# Substitutions in a minibinder against SdhE

The target is the FAD assembly factor SdhE from Gammaproteobacteria.

Target sequence: MTPEEKKRRLVWQCRRGLKETDVVLNAYLDEHFLTATAEHQALFERLLACQDADMFEWFTGRTVPDDRELDAFVRHMLALLGRKD

Starting binder: SLSFEERLRRVHDAGGDKSQFKGVIADEAFDVYLEYLRENGLPQRSEEELQELVDFLERLYNRLYDGLPPDFSFEDLLRMWERIKRAMIRYLQ

Co-folded model of the target and the binder:
Amino acid sequence: MTPEEKKRRLVWQCRRGLKETDVVLNAYLDEHFLTATAEHQALFERLLACQDADMFEWFTGRTVPDDRELDAFVRHMLALLGRKD
Amino acid sequence: SLSFEERLRRVHDAGGDKSQFKGVIADEAFDVYLEYLRENGLPQRSEEELQELVDFLERLYNRLYDGLPPDFSFEDLLRMWERIKRAMIRYLQ
Repeated sequence: MTPEEKKRRLVWQCRRGLKETDVVLNAYLDEHFLTATAEHQALFERLLACQDADMFEWFTGRTVPDDRELDAFVRHMLALLGRKD
Repeated sequence: SLSFEERLRRVHDAGGDKSQFKGVIADEAFDVYLEYLRENGLPQRSEEELQELVDFLERLYNRLYDGLPPDFSFEDLLRMWERIKRAMIRYLQ
């Protein structure tokens, strides 16, 4: 699967119906996913498997992921997109 | 790697939300889409055509998922998937 095909596969999955979440997920997919490391691409896909309520809290800084790798990745995403935790 | 049905069942067993089910279904839908293109010797759709397909699937998923009873079974999810798959194939034709 080419990186472009993988990005196209994720387009629908990034539509969650919450503005706060959709803005972050789509900005990352559009601007950073293709040039990310394989590790970060896998973490992004793992993030997409999480519940909307959890992601909302993480992206708004109300809570953090329990998993250390995911926590670091969310912080990395927010920093890349100009959003501080 | 887990099959589509096993991934869908795991989300159901965990009490997953609408977007978690959609993620599993979206991944399978894209496999079906790619297989359709391959079987028919068709090129990849343009970005605009992909967005139109995604818009169609999003509206369909929302309507069908929101129509599920509160205590829907795994079999309800499989029937919903079959409706989505059939509709997508018709859309692509």

Every structure and outcome described here is a computed prediction, not a measurement.

Mutant 1. Ser19Lys alters the starting binder, our first template (the best design so far). Ser19 rests against the target's Arg16 and hydrogen-bonds to its Asp52. What the substitution produces is much weaker predicted binding. Lysine reaches the target backbone at Ala49 and Cys50, but gives up the Asp52 bond and brings a positive charge near Arg16, probably a poor trade.

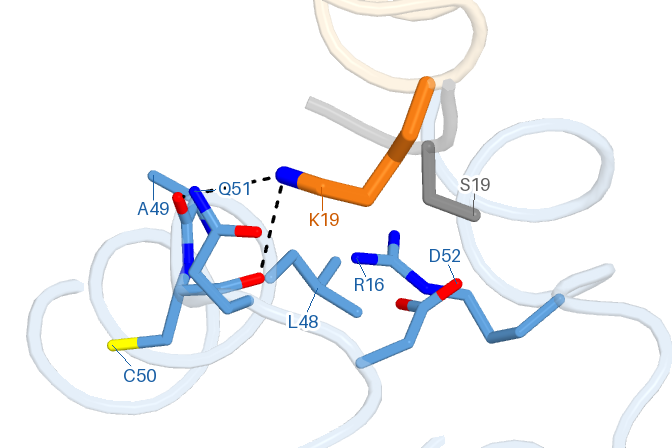
Ser19Lys, with the old side chain gray, the new one orange and target residues, including Arg16 and Asp52, blue. In every panel, a dashed line is a polar contact in that particular model; the description keeps to bonds found in a majority of the models.

Mutant 2. Gln20Asn shortens a side chain that hydrogen-bonds to the target's Ala49 backbone and lies against its Cys50 and Gln51. If it is introduced, binding is expected to weaken. Asparagine only grazes these residues, suggesting that the amide needs glutamine's reach.

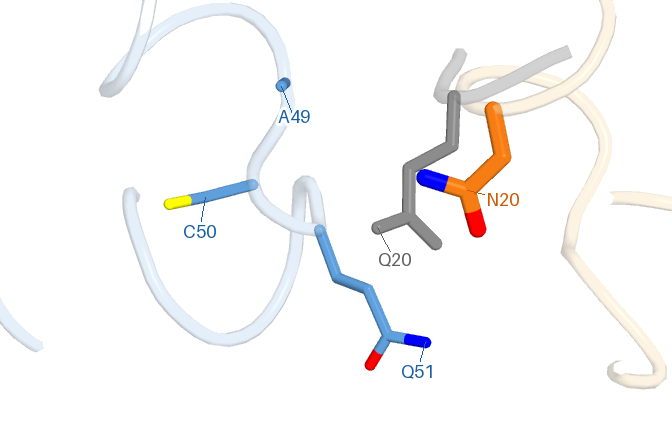
Gln20Asn beside the target's Ala49, Cys50 and Gln51.

Mutant 3. Gln44His/Glu58Ile changes a loop residue that brushes the target's Arg8 and a helix 3 residue that touches and hydrogen-bonds to its Trp12. The predicted outcome is a greatly destabilized complex. His44 leans on Arg8, while Ile58 leaves Trp12 for the target's Arg15. Losing the Trp12 bond is a plausible cause, though neither substitution is tested alone.

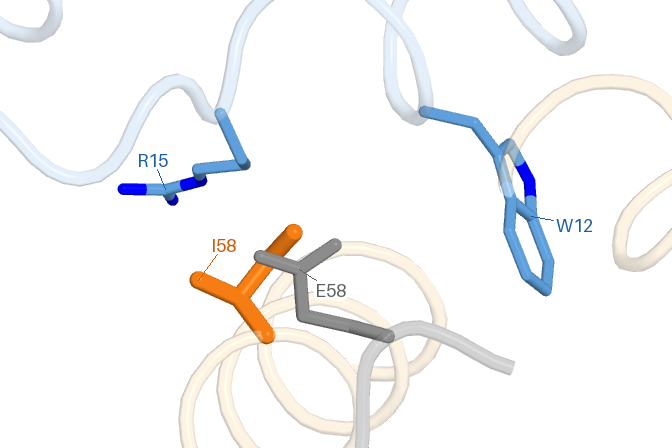
Glu58Ile with the target's Trp12 and Arg15.

Mutant 4. Phe30Asp replaces a helix 2 ring lying against the target's Arg8 and Arg9. Judged against the template, the mutant's modelled hold is far looser. No reliable pose emerges, but these arginines may favor a broad nonpolar surface here over an opposite charge.

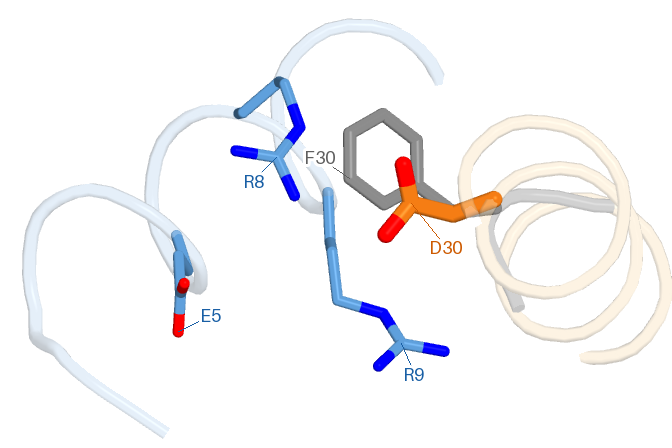
Phe30Asp near the target's Glu5, Arg8 and Arg9.

Mutant 5. Asp27Gln/Val54Gln replaces an aspartate salt-bridged to the target's Arg9 and a valine nestled among its Val11, Trp12 and Arg15. My read of the prediction is probably a large loss in affinity. The binder cannot be placed with confidence. Removing the charge, putting a polar group in a snug site, or both could be responsible.

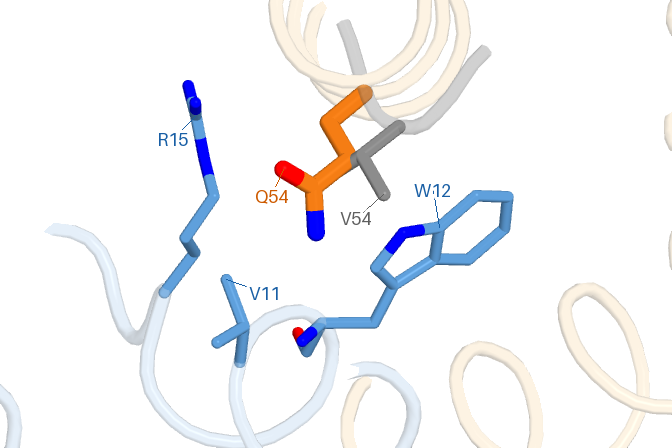
Val54Gln among the target's Val11, Trp12 and Arg15.

Mutant 6. Asp17Pro changes a loop residue that touches the target's Gln51 and hydrogen-bonds to its Asp52 backbone, despite the nearby like charge. Under this substitution, predicted binding is worse. Proline merely skims Gln51, so the lost bond and packing seem to outweigh any relief from repulsion.

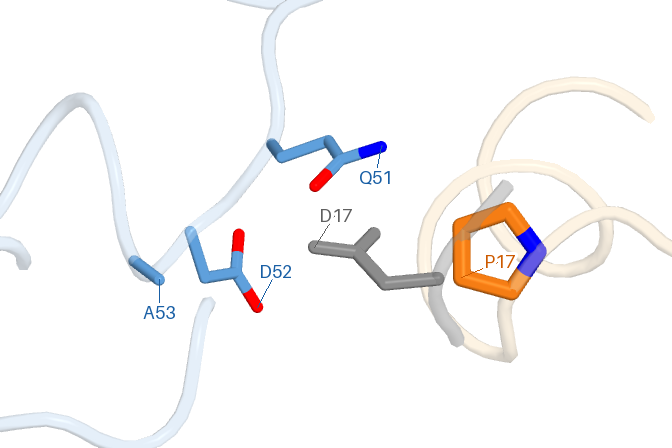
Asp17Pro beside the target's Gln51, Asp52 and Ala53.

Mutant 7. Glu58Asp shortens the acid that touches and hydrogen-bonds to the target's Trp12. What it produces is tighter predicted binding, and this mutant becomes the template. Asp58 keeps those contacts and adds a salt bridge to the target's Arg15, so the shorter chain probably places its charge better. Contacts shift elsewhere too: the binder gains packing against the target's Met1 and Glu5, while its Asp31 loses a salt bridge to the target's Arg9.

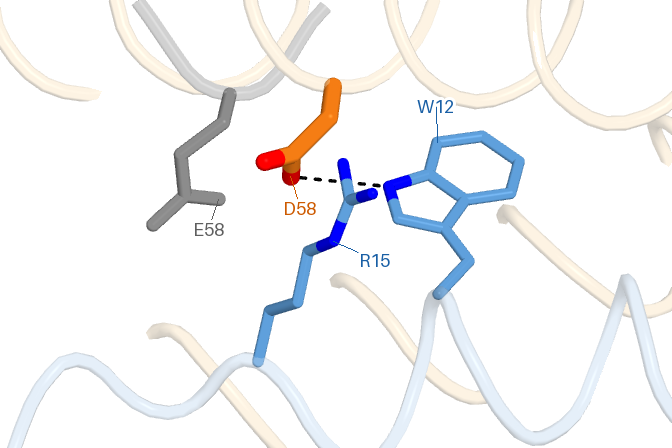
Glu58Asp with the target's Trp12 and Arg15.

Mutant 8. Gly15Asn/Ala26Trp changes a loop glycine that grazes the target's Gln51 and a helix 2 alanine tucked against its Trp12 and Gln13. If both are introduced, binding is expected to weaken sharply. Asn15 makes no lasting contact. Trp26 meets Trp12 and bonds to the target backbone, but the binder shifts and its Asp17 loses the bond to the target's Asp52. Crowding by the large ring is a likely, though unisolated, cause.

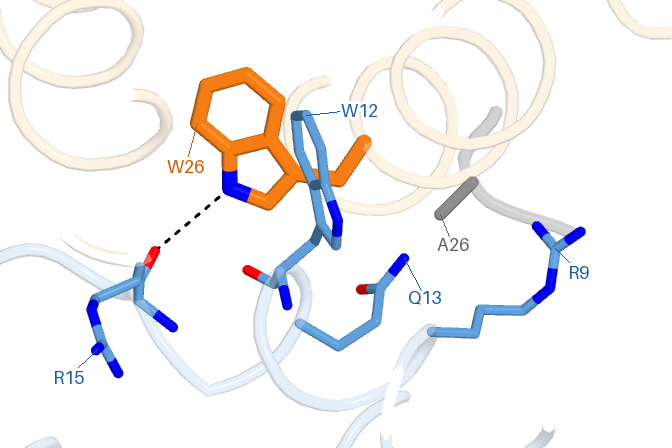
Ala26Trp near the target's Arg9, Trp12, Gln13 and Arg15.

Mutant 9. Phe21Ile/Asp55Glu changes a phenylalanine with no persistent target contact and an aspartate salt-bridged to the target's Arg15. The predicted outcome is a more stable complex, and both substitutions join the template. Neither new residue steadily touches the target, so their contacts do not explain the gain. The effect may be indirect, since the binder's Asp27 and Asp31 recover bonds to the target's Arg9.

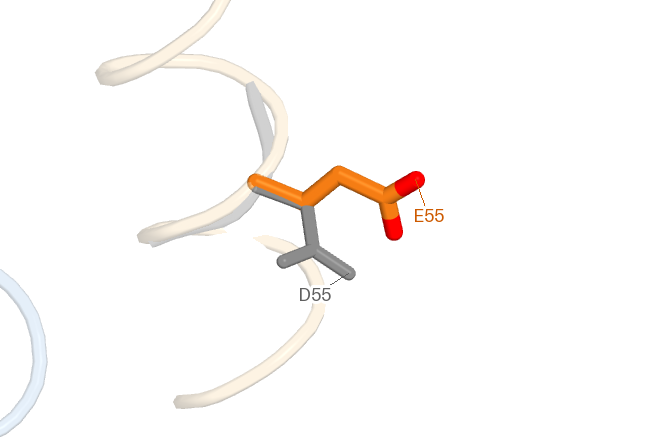
Asp55Glu, with the old binder laid onto the new pose and no target residue close enough to draw.

Mutant 10. Ala26Ile enlarges the methyl group sitting against the target's Trp12 and Gln13. Compared with the template's, this mutant's computed hold is far looser. Its pose is uncertain, but together with the tryptophan mutant it suggests there is room only for a small side chain.

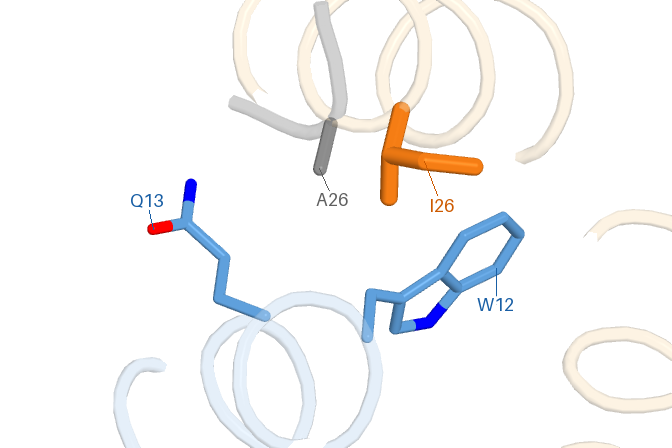
Ala26Ile beside the target's Trp12 and Gln13.

Mutant 11. Ser19Trp/Gln20Asn replaces the residues that hydrogen-bond to the target's Asp52 and Ala49. I read the prediction as a probable steep drop in affinity. Trp19 lies against the target's Arg16 and Asp52 without a hydrogen bond, Asn20 hardly reaches Ala49, and the binder's Asp17 loses its contacts. Gln20Asn is unfavorable alone on an earlier template, and the bulky ring may add to the damage.

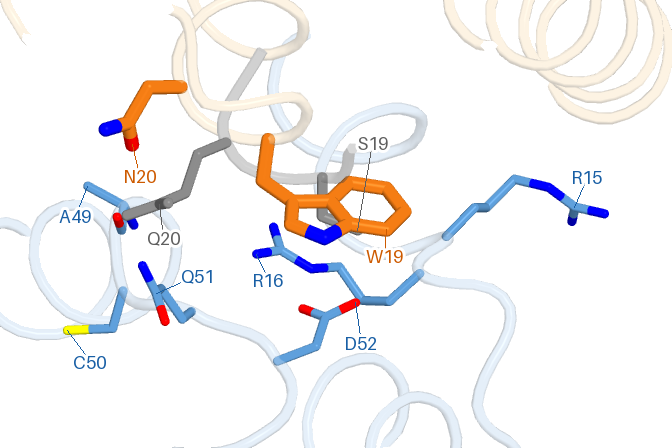
Ser19Trp/Gln20Asn with target residues including Arg16, Ala49 and Asp52.

Mutant 12. Asp17Asn neutralizes the acid that touches the target's Gln51 and bonds to its Asp52 backbone. Under this substitution, modelled binding is much worse. Asn17 loses the bond and only brushes Gln51, and the binder's Ser19 and Gln20 lose packing too. As with proline, the result suggests that the carboxylate, a strong hydrogen-bond acceptor, anchors this stretch.

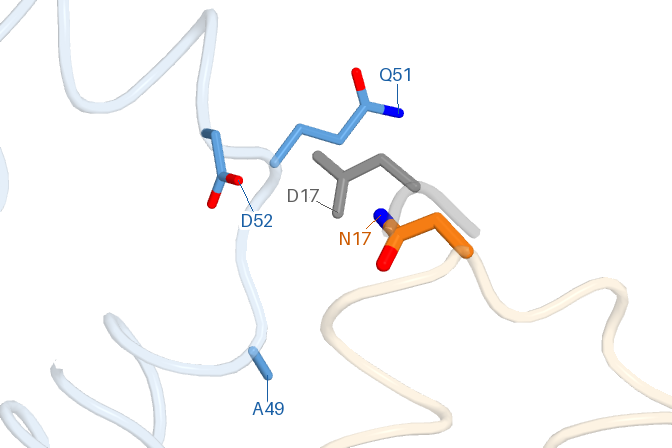
Asp17Asn near the target's Ala49, Gln51 and Asp52.

Mutant 13. Gln20Met puts a nonpolar chain of similar length in place of the glutamine bonded to the target's Ala49 backbone. What results is much weaker predicted binding. Methionine still lies against the target's Cys50 and Gln51 but loses the bond. Asparagine loses it too, so the position appears to need both length and a hydrogen-bond donor.

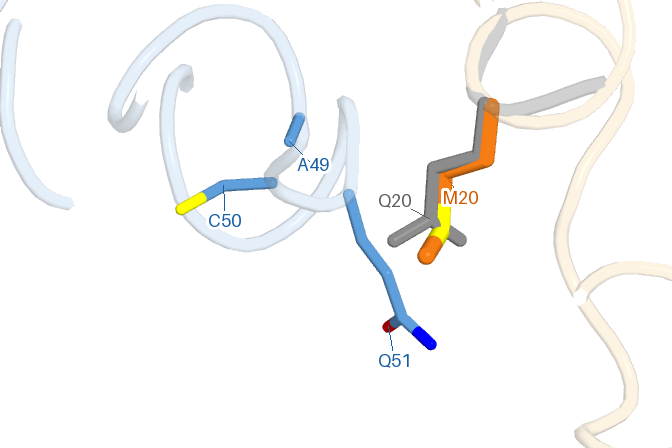
Gln20Met beside the target's Ala49, Cys50 and Gln51.

Mutant 14. Phe30Arg replaces the ring resting on the target's Arg8 and Arg9. If it is introduced, binding is predicted to weaken greatly. There is no dependable pose to inspect. Charge repulsion may contribute, but aspartate also fares badly, which points to the missing ring as the shared problem.

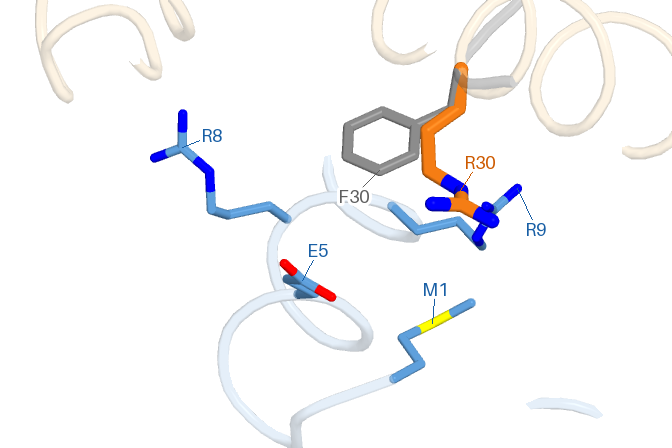
Phe30Arg laid onto the earlier design's pose, with the target's Met1, Glu5, Arg8 and Arg9.

Mutant 15. Asp31Tyr replaces a helix 2 acid salt-bridged to the target's Arg9. The predicted outcome is a complex of about the same stability, and the template keeps Asp31. Tyrosine settles against the target's Met1 and Arg9, and this packing may offset the lost charge pair.

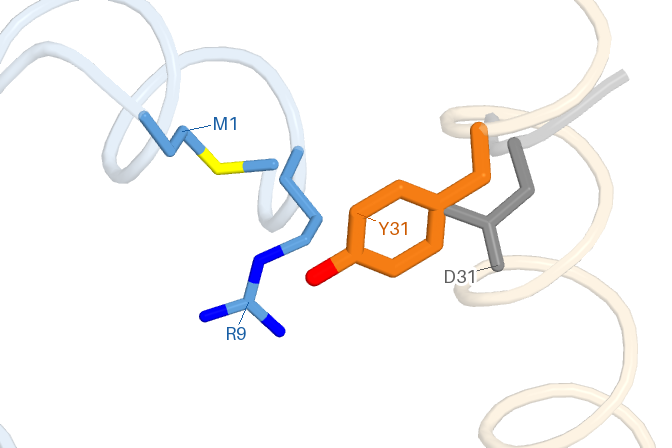
Asp31Tyr with the target's Met1 and Arg9.

Mutant 16. Leu50Phe enlarges a helix 3 residue that leans on the target's Arg8. Judged against the template, the mutant's predicted hold is firmer, and the substitution is carried forward. Phe50 keeps Arg8 and also reaches the target's Val11, while the binder's Ile25 regains contact with the target's Trp12. The ring probably covers nonpolar surface that leucine leaves open.

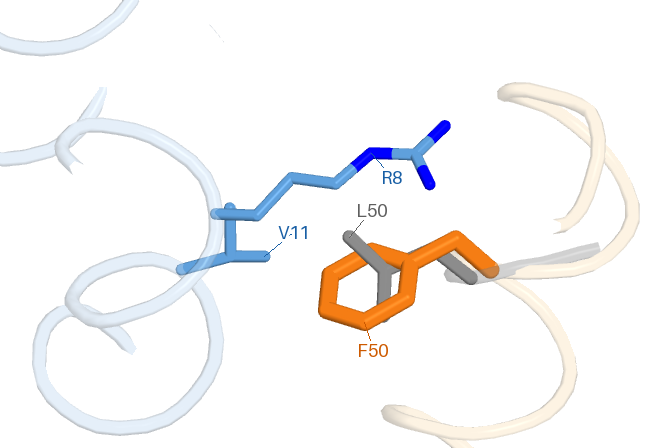
Leu50Phe beside the target's Arg8 and Val11.

Mutant 17. Ser19Asp/Leu34Arg changes the serine bonded to the target's Asp52 and a leucine touching its Glu5. My read is probably a large loss in predicted affinity. Arg34 forms a salt bridge with Glu5 and touches the target's Met1, but Asp19 trades the hydrogen bond for a like charge beside Asp52. That bond is missing in every position 19 mutant, making it a likely factor, although Arg34 may contribute.

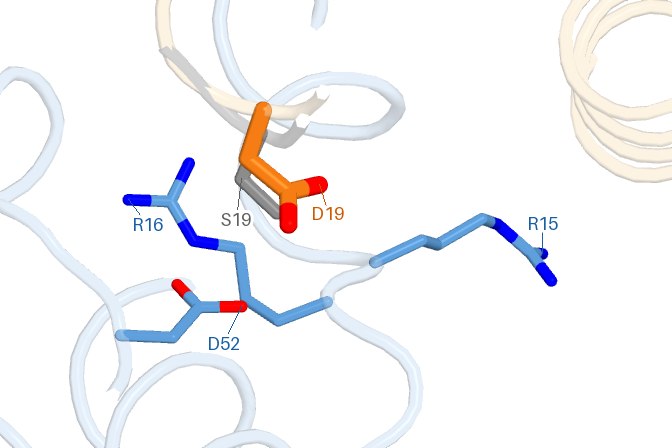
Ser19Asp near the target's Arg15, Arg16 and Asp52.

The best design overall is mutant 16, which carries Phe21Ile/Leu50Phe/Asp55Glu/Glu58Asp. It is predicted to bind far better than the start, with a confidently modelled interface.

Final sequence: SLSFEERLRRVHDAGGDKSQIKGVIADEAFDVYLEYLRENGLPQRSEEEFQELVEFLDRLYNRLYDGLPPDFSFEDLLRMWERIKRAMIRYLQ

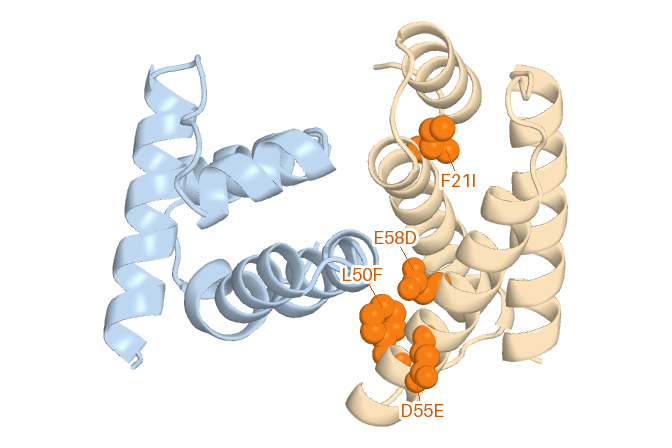
The final complex, with the target pale blue, the binder pale orange and side chains that differ from the start as orange spheres.

The predictions favor a binder that surrounds the target's Trp12, using Lys22, Ile25, Ala26 and Ala29 from helix 2 and Val54, Leu57, Asp58 and Tyr61 from helix 3. Position 26 does best small, and position 58 as a short, hydrogen-bonding acid. Around the target's Arg8 and Arg9, they favor aromatic rings at binder positions 30 and 50, flanked by acids at 27 and 47, while position 31 accepts aspartate or tyrosine. Along the target's Ala49 to Asp52, they favor the precise hydrogen bonds of the binder's Asp17, Ser19 and Gln20. They disfavor bulk at binder position 26, either charge at 30, and even conservative replacements that give up those hydrogen bonds.